# Shaping an antibody against a bovine oocyte protein

The target is the oocyte-expressed protein homolog from cattle (Bos taurus). The site in question combines a helical stretch, neighboring loops and several strands.

Target sequence: MVDNAGDYEARGDRLLGFPLPSPRVRIRPWWFPAQELRNPLVFFLEAWLADLIFGPDRALVPEMEWMSQALLMVDAVDAGNLVEVTVFARPAVQRQVKSVLLSQASVHREQRARAEKMEQLEEFLKAQAPGPQVPQHPVA

The binder is an antibody Fv, starting from: VH: QVQLVQSGAEVKKPGASVKVSCKASGYTFTKSYTNWVRQAPGQGLEWMGEILIRDGAPYYDEKFQGRVTMTRDTSISTAYMELSRLRSDDTAVYYCARRSIYTNDGLDYWGQGTTVTVSS VL: DIQMTQSPSFLSASVGDRVTITCRASQSISDDLAWYQQKPEKAPKRLIYKASSLQSGVPSRFSGSGSGTEFTLTISSLQPEDFATYYCQQSDSYPYTFGQGTKLEIK

A model of the two together, with the target as the first chain:
């Protein structure tokens, strides 16, 4: 918090007299040009990715909108199996935002796949081990 | 099935305002735009503007800027268009029409129209 | 604003005729063009979207073509119910302007 709160200059004054913008509401931010409300880009992600990418309750979306200069909607669809991502921006920005989000999705998918493979290995090894064994005394 | 049902005909005096409602059903209202188009007697179609329902942000044709206000109430799936400082040449049928957020293909469903007559 | 100009403004034709209506945009609108049919005292009905895609439920005798600045609506064999006024509309950029209309009457 220190590194962003109140920073006045490039050094990141954290206590400026100017409050940060209010938490992003789904209403169009003042900085967003009305002309860019038409022709959004729409794509889908698996629902389990939503909290990882957008934070719980979409908490990260307002900051993502601010940083990208886009308006984002993230809605559960397909009985909760998918999330629909809608990007309002100039076409080049739409593509850039989609590319970044798909890249983050790929990282999370890979991490999950790797974790699942390790779990499978652990279960395989447990199934190959003899049942719980009381060590027979080696002599000694 | 998609349906847009508009409020009834209005007769107004010059200088007054009119507010037309458009109740939507059969689609996800918040994943759409509602457009407003008018047609004076014996004339063609004139686009007035549209509103993105989810966030309530409108875009108005310059001709109506300052006199038109487009709003919506998502809790009852209803869009509104208000035109103020009415003149006799605002006499027209006013239509609402849907545009989906998924495509840029024009206005796929229309309301039945609301006749607004402005006379002294 | 993109100006949309239809021609002809008025067309007289007989049942069974092939009819072509054109719509010209003042600048390129890609394929962001829709065609509407309007009968007296009725709301317009979309026939064609994205210049050439037929709206579900619209008879196959209607077709659209074109891109950029010049577009056509064709009715291959005119039927009695096709006598109406036809409008094009661009949706490439705000404001979403309509053509002035083409009134199609029975000869």
């Amino acid at each position: 918090m220190v590194d962003n709160a109140g920073d006045y200059e490039a050094r990141g004054d954290r206590l400026l007299g100017f409050p940060l913008p209010s938490p992003r509401v789904r209403i169009r931010p003042w900085w967003f040009p009305a002309q860019e409300l038409r022709n959004p880009l729409v794509f889908f992600l698996e629902a389990w990715l939503a909290d990882l990418i957008f934070g719980p309750d979409r908490a990260l979306v307002p900051e993502m909108e601010w940083m990208s200069q886009a308006l984002l909607m993230v809605d559960a669809v397909d009985a909760g199996n998918l999330v629909e991502v809608t990007v309002f921006a100039r076409p080049a920005v739409q593509r850039q935002v989609k590319s970044v989000l798909l890249s983050q999705a790929s990282v999370h998918r890979e991490q999950r796949a790797r974790a699942e493979k390790m779990e499978q290995l652990e279960e395989f090894l447990k199934a190959q081990a003899p049942g719980p064994q009381v060590p027979q005394h080696p002599v000694a | 099935q998609v349906q847009l049902v508009q409020s009834g005909a209005e007769v107004k005096k010059p200088g007054a305002s009119v507010k037309v409602s458009c109740k939507a059903s059969g689609y996800t209202f918040t994943k759409s735009y509602t457009n407003w188009v008018r047609q004076a007697p014996g004339q063609g179609l004139e686009w007035m503007g549209e509103i993105l329902i989810r966030d309530g942000a409108p875009y108005y044709d310059e001709k109506f800027q300052g006199r038109v206000t487009m709003t919506r109430d998502t809790s009852i799936s209803t869009a509104y268009m208000e035109l103020s400082r009415l003149r006799s040449d605002d006499t027209a049928v006013y239509y609402c029409a849907r545009r989906s957020i998924y495509t840029n293909d024009g206005l796929d469903y229309w309301g039945q129209g609301t006749t607004v007559t402005v006379s002294s | 604003d993109i100006q949309m100009t239809q021609s002809p403004s008025f067309l007289s034709a007989s049942v069974g005729d092939r009819v072509t209506i054109t719509c010209r945009a003042s600048q390129s609108i890609s394929d962001d063009l829709a065609w509407y049919q309007q009968k007296p005292e009725k709301a317009p009905k979309r026939l064609i979207y994205k210049a050439s895609s037929l709206q579900s439920g619209v008879p196959s005798r209607f077709s659209g073509s074109g891109s950029g600045t010049e577009f056509t609506l064709t009715i291959s064999s005119l039927q009695p119910e096709d006598f109406a006024t036809y409008y094009c509309q661009q949706s490439d950029s705000y404001p979403y302007t309509f053509g002035q209309g083409t009134k199609l009457e029975i000869k």

Numbering runs sequentially along each chain. Nothing here is measured in a lab: every structure and outcome is a computer prediction.

## 1. Light-chain Y94D

Does light-chain Y94D improve predicted binding? No, it fares as poorly as the start. With either tyrosine or aspartate at this CDR-L3 position, the antibody cannot be placed reliably on the target, so the start remains the current lead.

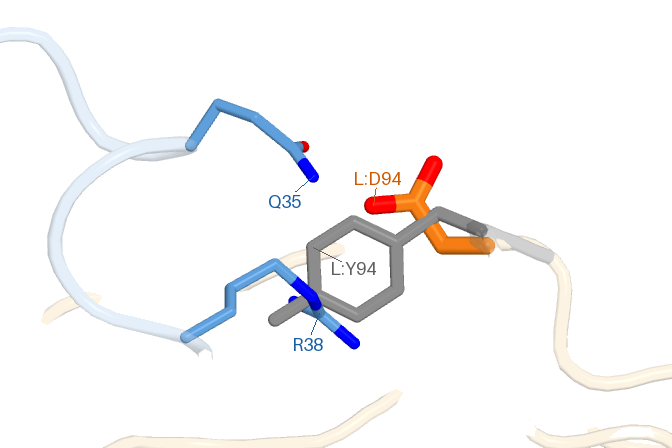
Light-chain Y94D near target Q35 and R38, with the old binder laid onto the new pose, the old side chain gray, the new one orange and target residues blue. Only one of the repeated predictions is pictured each time, with dashes for its possible hydrogen bonds; the text counts only contacts that most of the models share.

## 2. Light-chain D92E

How would the binder fare with light-chain D92E? Likely just as poorly. Lengthening this CDR-L3 side chain while keeping its charge still yields no trustworthy complex.

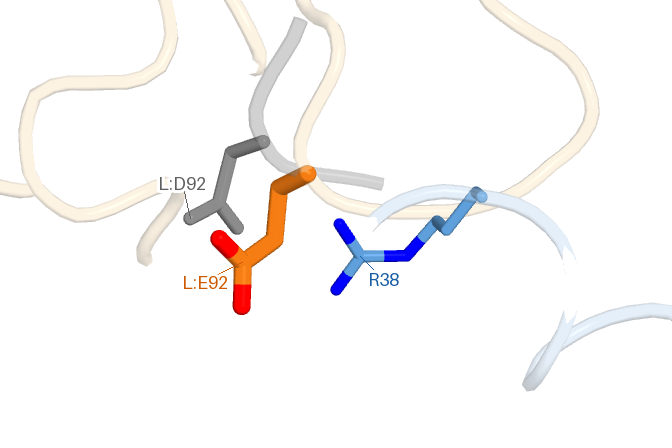
Light-chain D92E near target R38.

## 3. Heavy-chain D55Y

Would heavy-chain D55Y make the binder better? Probably, yes, and by a wide margin. A credible complex emerges, with the new CDR-H2 tyrosine against target loop residues R26, I27 and R28 and strand residues L71, M73 and F88. An aromatic ring plausibly suits these greasy side chains and arginine stems far better than a small, charged aspartate. This variant becomes the current lead.

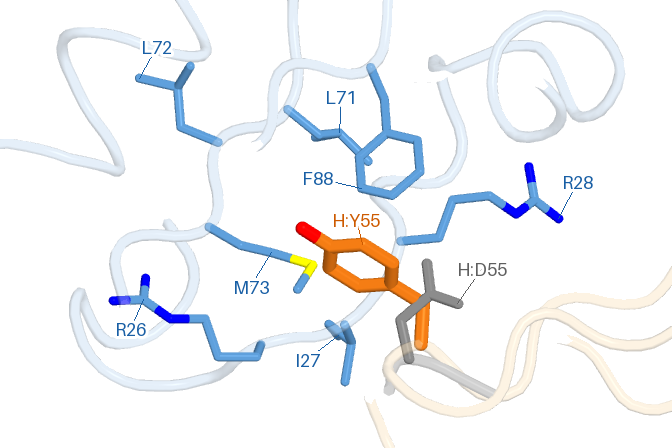
Heavy-chain D55Y among target R26, I27, R28, L71, M73 and F88.

## 4. Heavy-chain E50W + light-chain Y94Q + Y96I

Is the version with heavy-chain E50W + light-chain Y94Q + Y96I a better binder than the current lead? Yes, it is predicted to be. In CDR-H2, glutamate only grazes target R38, whereas tryptophan rests against both L37 and R38. Light-chain Q94 preserves contact with that arginine. Light-chain I96 gives up the tyrosine's hydrogen bond to it, while the light-chain S91 backbone gains one.

The broad tryptophan ring may cover the target helix better, but no single substitution can take the credit. All three carry forward.

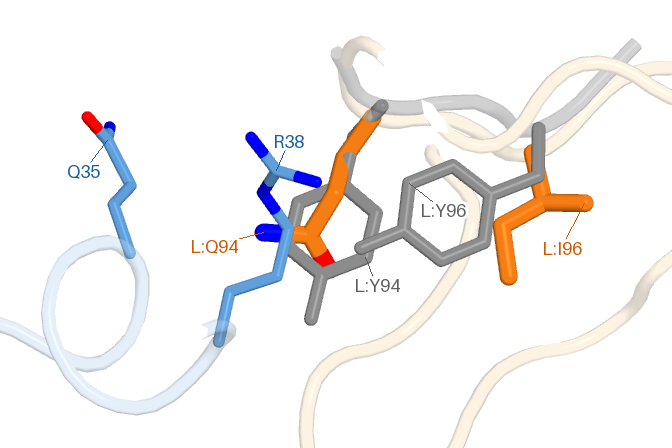
Light-chain Y94Q + Y96I beside target Q35 and R38.

## 5. Heavy-chain Y55L

Does heavy-chain Y55L represent an improvement? No, predicted binding is about the same. Leucine keeps target R26 and M73 and picks up L37, but lets go of I27, R28, L71 and F88. New polar contacts, including a salt bridge from heavy-chain K31 to target D75, may compensate. The tyrosine stays.

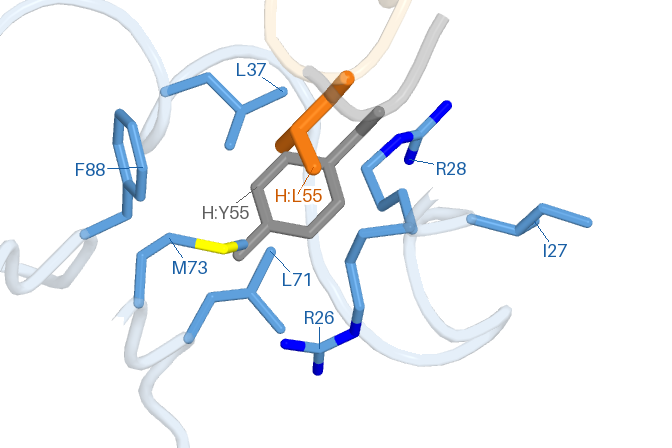
Heavy-chain Y55L with target R26, I27, R28, L37, L71, M73 and F88.

## 6. Heavy-chain R54G + Y55L + light-chain Q94T

Were the binder to carry heavy-chain R54G + Y55L + light-chain Q94T, how would it fare? Likely worse than the current lead. Glycine removes a CDR-H2 salt bridge to target D75, leucine misses the target's R26–R28 loop, and threonine only skims target R38. Since leucine alone is tolerated, suspicion falls on the other substitutions or the combination.

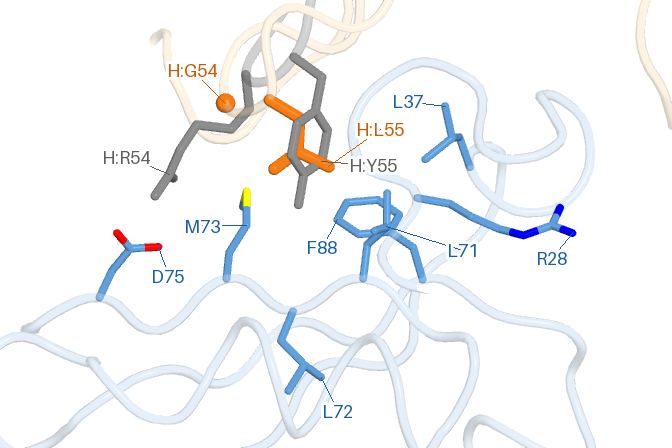
Heavy-chain R54G + Y55L near target R28, L71, M73, D75 and F88.

## 7. Light-chain Q94F

Would light-chain Q94F help? Probably not; the design looks unchanged. Phenylalanine adds target A34 and Q35 to glutamine's contact with R38. Meanwhile, heavy-chain Y33 and W50 each lose some packing against that helix, so gains and losses may cancel.

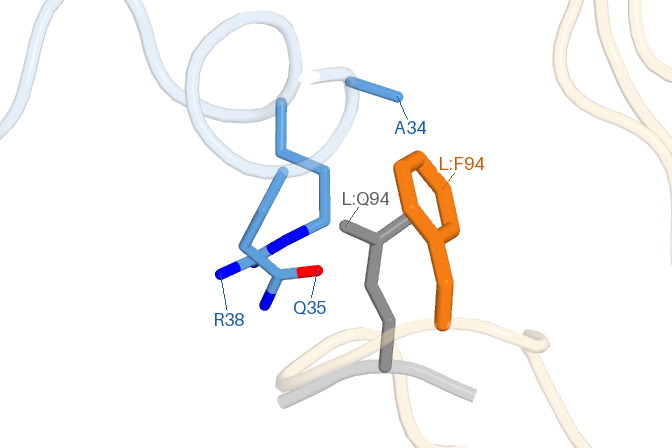
Light-chain Q94F beside target A34, Q35 and R38.

## 8. Heavy-chain W50Y + L52M + P58S

Does heavy-chain W50Y + L52M + P58S beat the current lead? No, it is predicted to bind more poorly. Within CDR-H2, methionine keeps leucine's contacts with target L37 and F88, and serine, like proline, hardly reaches A34. Tyrosine, however, loses tryptophan's hold on target L37 and only brushes R38. Thinner coverage of the helix is a possible cause.

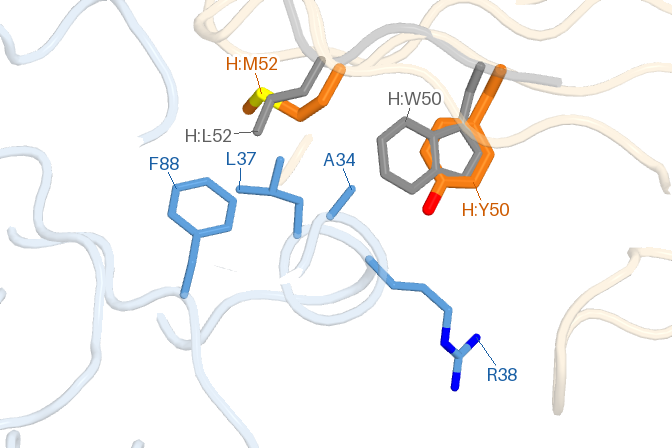
Heavy-chain W50Y + L52M near target A34, L37, R38 and F88.

## 9. Light-chain S91V

Is light-chain S91V an improvement? No, modelled binding is neither better nor worse. This CDR-L3 position loses its backbone hydrogen bond to target R38, while heavy-chain Y55 gains a bond to the backbone of target L72, perhaps offsetting the loss.

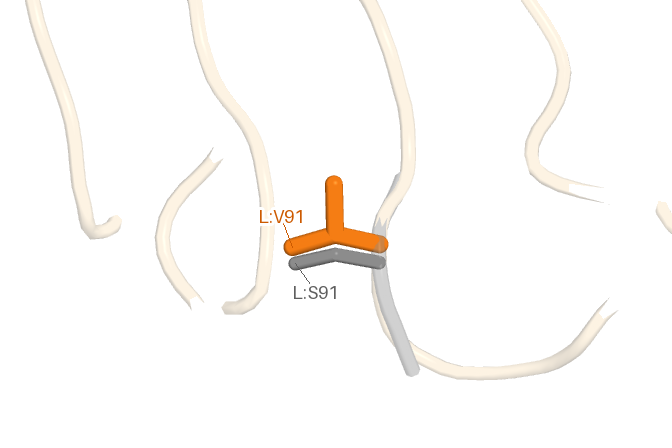
Light-chain S91V, with no target residue close enough to draw.

## 10. Heavy-chain W50E + light-chain D92Y + Q94D

How would heavy-chain W50E + light-chain D92Y + Q94D compare with the current lead? Likely on par. Light-chain D94 adds a salt bridge to target R38, but light-chain Y92 loses the backbone hydrogen bond to it. Heavy-chain E50 gives up tryptophan's contacts with target L37 and R38, and heavy-chain Y33 loosens there too. A helpful change could be hidden among harmful ones.

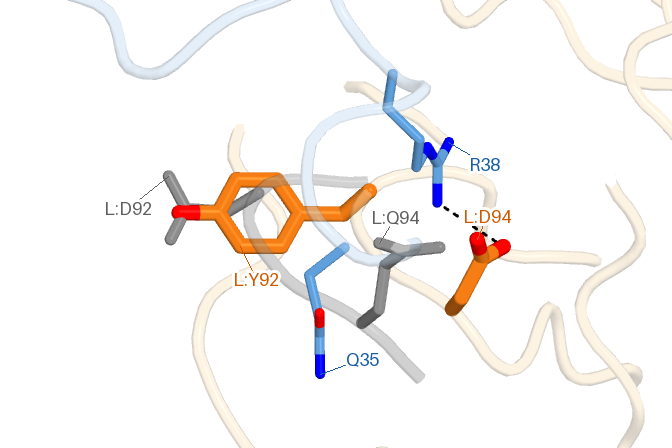
Light-chain D92Y + Q94D near target Q35 and R38.

## 11. Light-chain Q94D

Would light-chain Q94D alone make the binder better? Probably, yes. Aspartate keeps glutamine's contact with target R38 and adds a salt bridge, with no contacts changing elsewhere. This variant becomes the current lead.

The same aspartate does nothing for the starting design, presumably because a charge pair helps only once the rest of the interface holds the partners together.

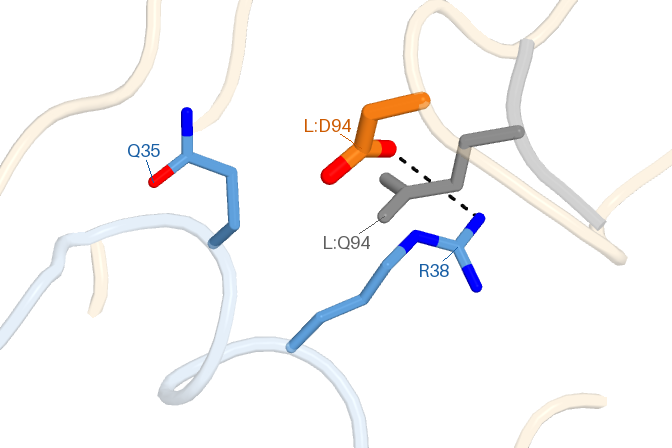
Light-chain Q94D beside target Q35 and R38.

## 12. Light-chain D94S

Is the light-chain D94S version a better binder? No, it is expected to be a poorer one. Small, neutral serine loses the salt bridge and scarcely reaches target R38, supporting the idea that negative charge matters here.

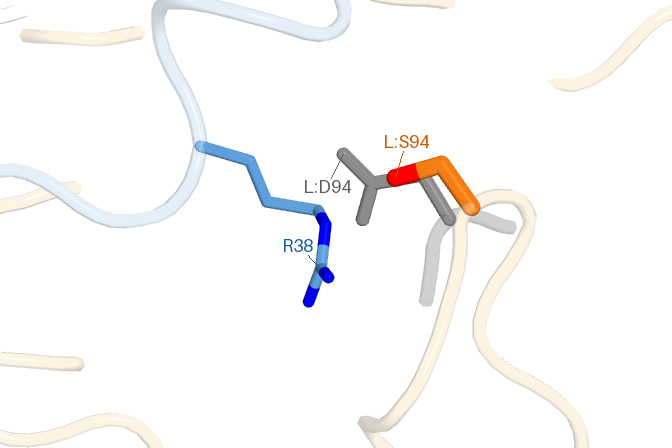
Light-chain D94S near target R38.

## 13. Light-chain S91W

Does light-chain S91W improve predicted binding? No, it comes out level. The hydrogen bond to target R38 uses the binder's backbone and survives the much larger side chain. Heavy-chain R54 loses its salt bridge to target D75 and heavy-chain Y59 gains a hydrogen bond to target Q35, with no evident net effect.

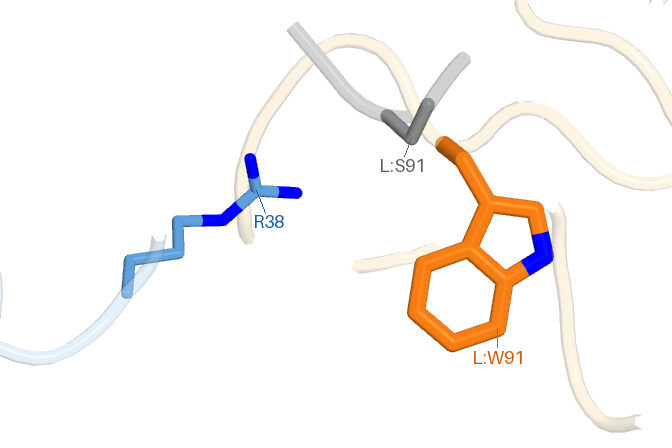
Light-chain S91W near target R38.

## 14. Heavy-chain Y55M + G56V + N104T

How would a binder carrying heavy-chain Y55M + G56V + N104T fare? Likely on par with the current lead. Methionine covers much of tyrosine's patch, trading target I27 and F88 for L37. Valine adds only a glancing contact with target R26, and in CDR-H3 threonine meets target N39 as asparagine does. A flexible hydrophobic side chain appears able to stand in for the ring.

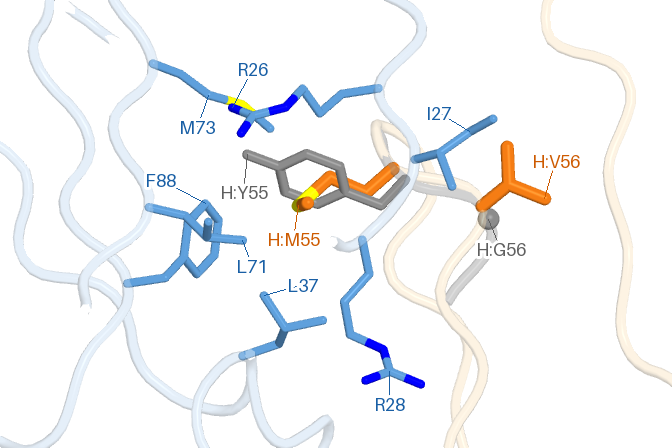
Heavy-chain Y55M + G56V among target R26, R28, L37, L71 and M73.

## 15. Heavy-chain Y33I + Y55L + light-chain D92Y

Would heavy-chain Y33I + Y55L + light-chain D92Y improve the binder? Probably not; it looks far worse. The antibody no longer has a reliable placement, so there are no new contacts to read.

In the current lead, heavy-chain Y33 in CDR-H1 lies against target L37 and R38 and hydrogen-bonds to their backbone, bonds an isoleucine side chain cannot make. The other two substitutions each appear in earlier variants that hold level, making Y33I the main suspect, though it is never tested alone.

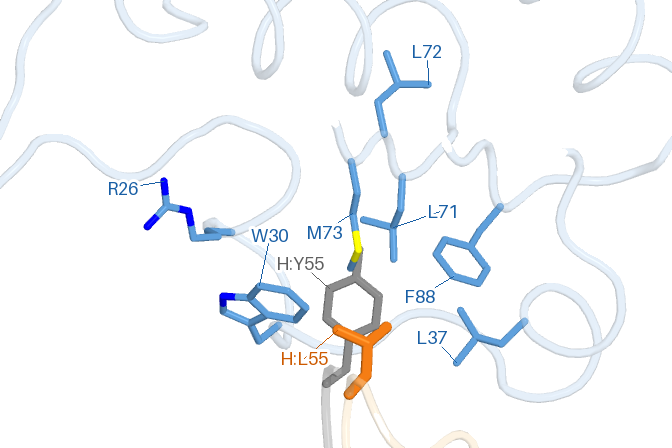
Heavy-chain Y55L near target R26, W30, L37, L71, M73 and F88.

## 16. Heavy-chain R54A + I101S + N104Q

Is heavy-chain R54A + I101S + N104Q better than the current lead? No, it is predicted to be a poorer binder. Alanine still touches target M73 but cannot pair with D75. In CDR-H3, serine loses isoleucine's faint contacts with target V42, M73, E84 and T86, while glutamine gains a hydrogen bond to target N39. That bond apparently cannot make up for the losses along the strands.

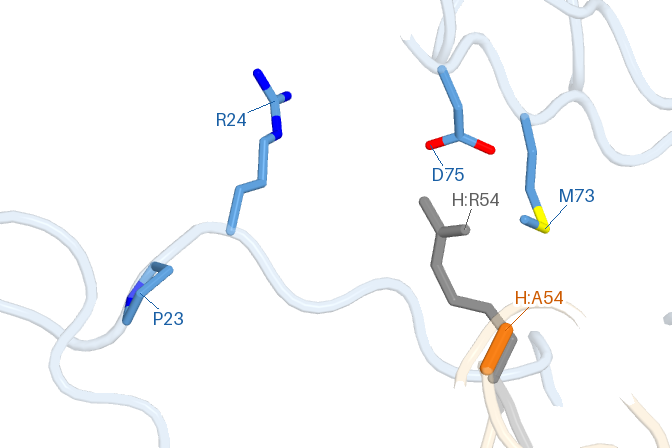
Heavy-chain R54A near target P23, R24, M73 and D75.

## What this target wants

The best design is variant 11, carrying heavy-chain E50W + D55Y and light-chain Y94D + Y96I. It is predicted to bind far better than the start, with a confidently modelled interface.

Final sequence: VH: QVQLVQSGAEVKKPGASVKVSCKASGYTFTKSYTNWVRQAPGQGLEWMGWILIRYGAPYYDEKFQGRVTMTRDTSISTAYMELSRLRSDDTAVYYCARRSIYTNDGLDYWGQGTTVTVSS VL: DIQMTQSPSFLSASVGDRVTITCRASQSISDDLAWYQQKPEKAPKRLIYKASSLQSGVPSRFSGSGSGTEFTLTISSLQPEDFATYYCQQSDSDPITFGQGTKLEIK

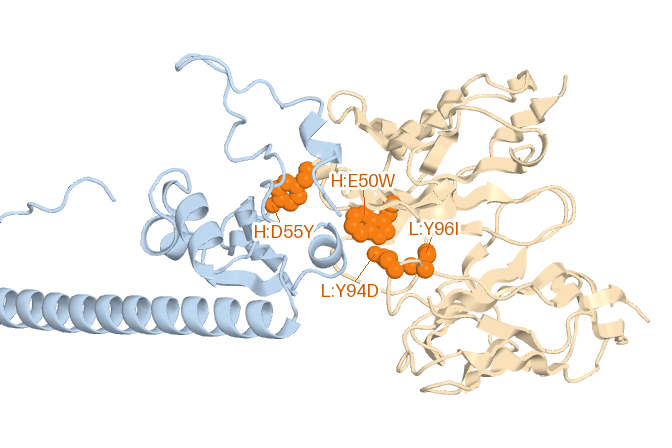
The whole final complex, with the target pale blue, the binder pale orange and side chains that differ from the start as orange spheres.

Above all, the predictions favor a sizable hydrophobic side chain at heavy-chain position 55, facing the patch around target M73. Tyrosine serves, and leucine does about as well.

They also favor surrounding target R38, with heavy-chain Y33 and W50 against it and its neighbor L37, and aspartate at light-chain position 94 pairing with its charge. On the strands, heavy-chain R54 and K31 offer positive charges to target D75 and E84, although their individual worth is untested.

Extra bulk at light-chain position 91 or 94 brings no predicted gain. The predictions argue against aspartate at heavy-chain position 55, serine at light-chain position 94, and combinations that strip away heavy-chain Y33 or R54.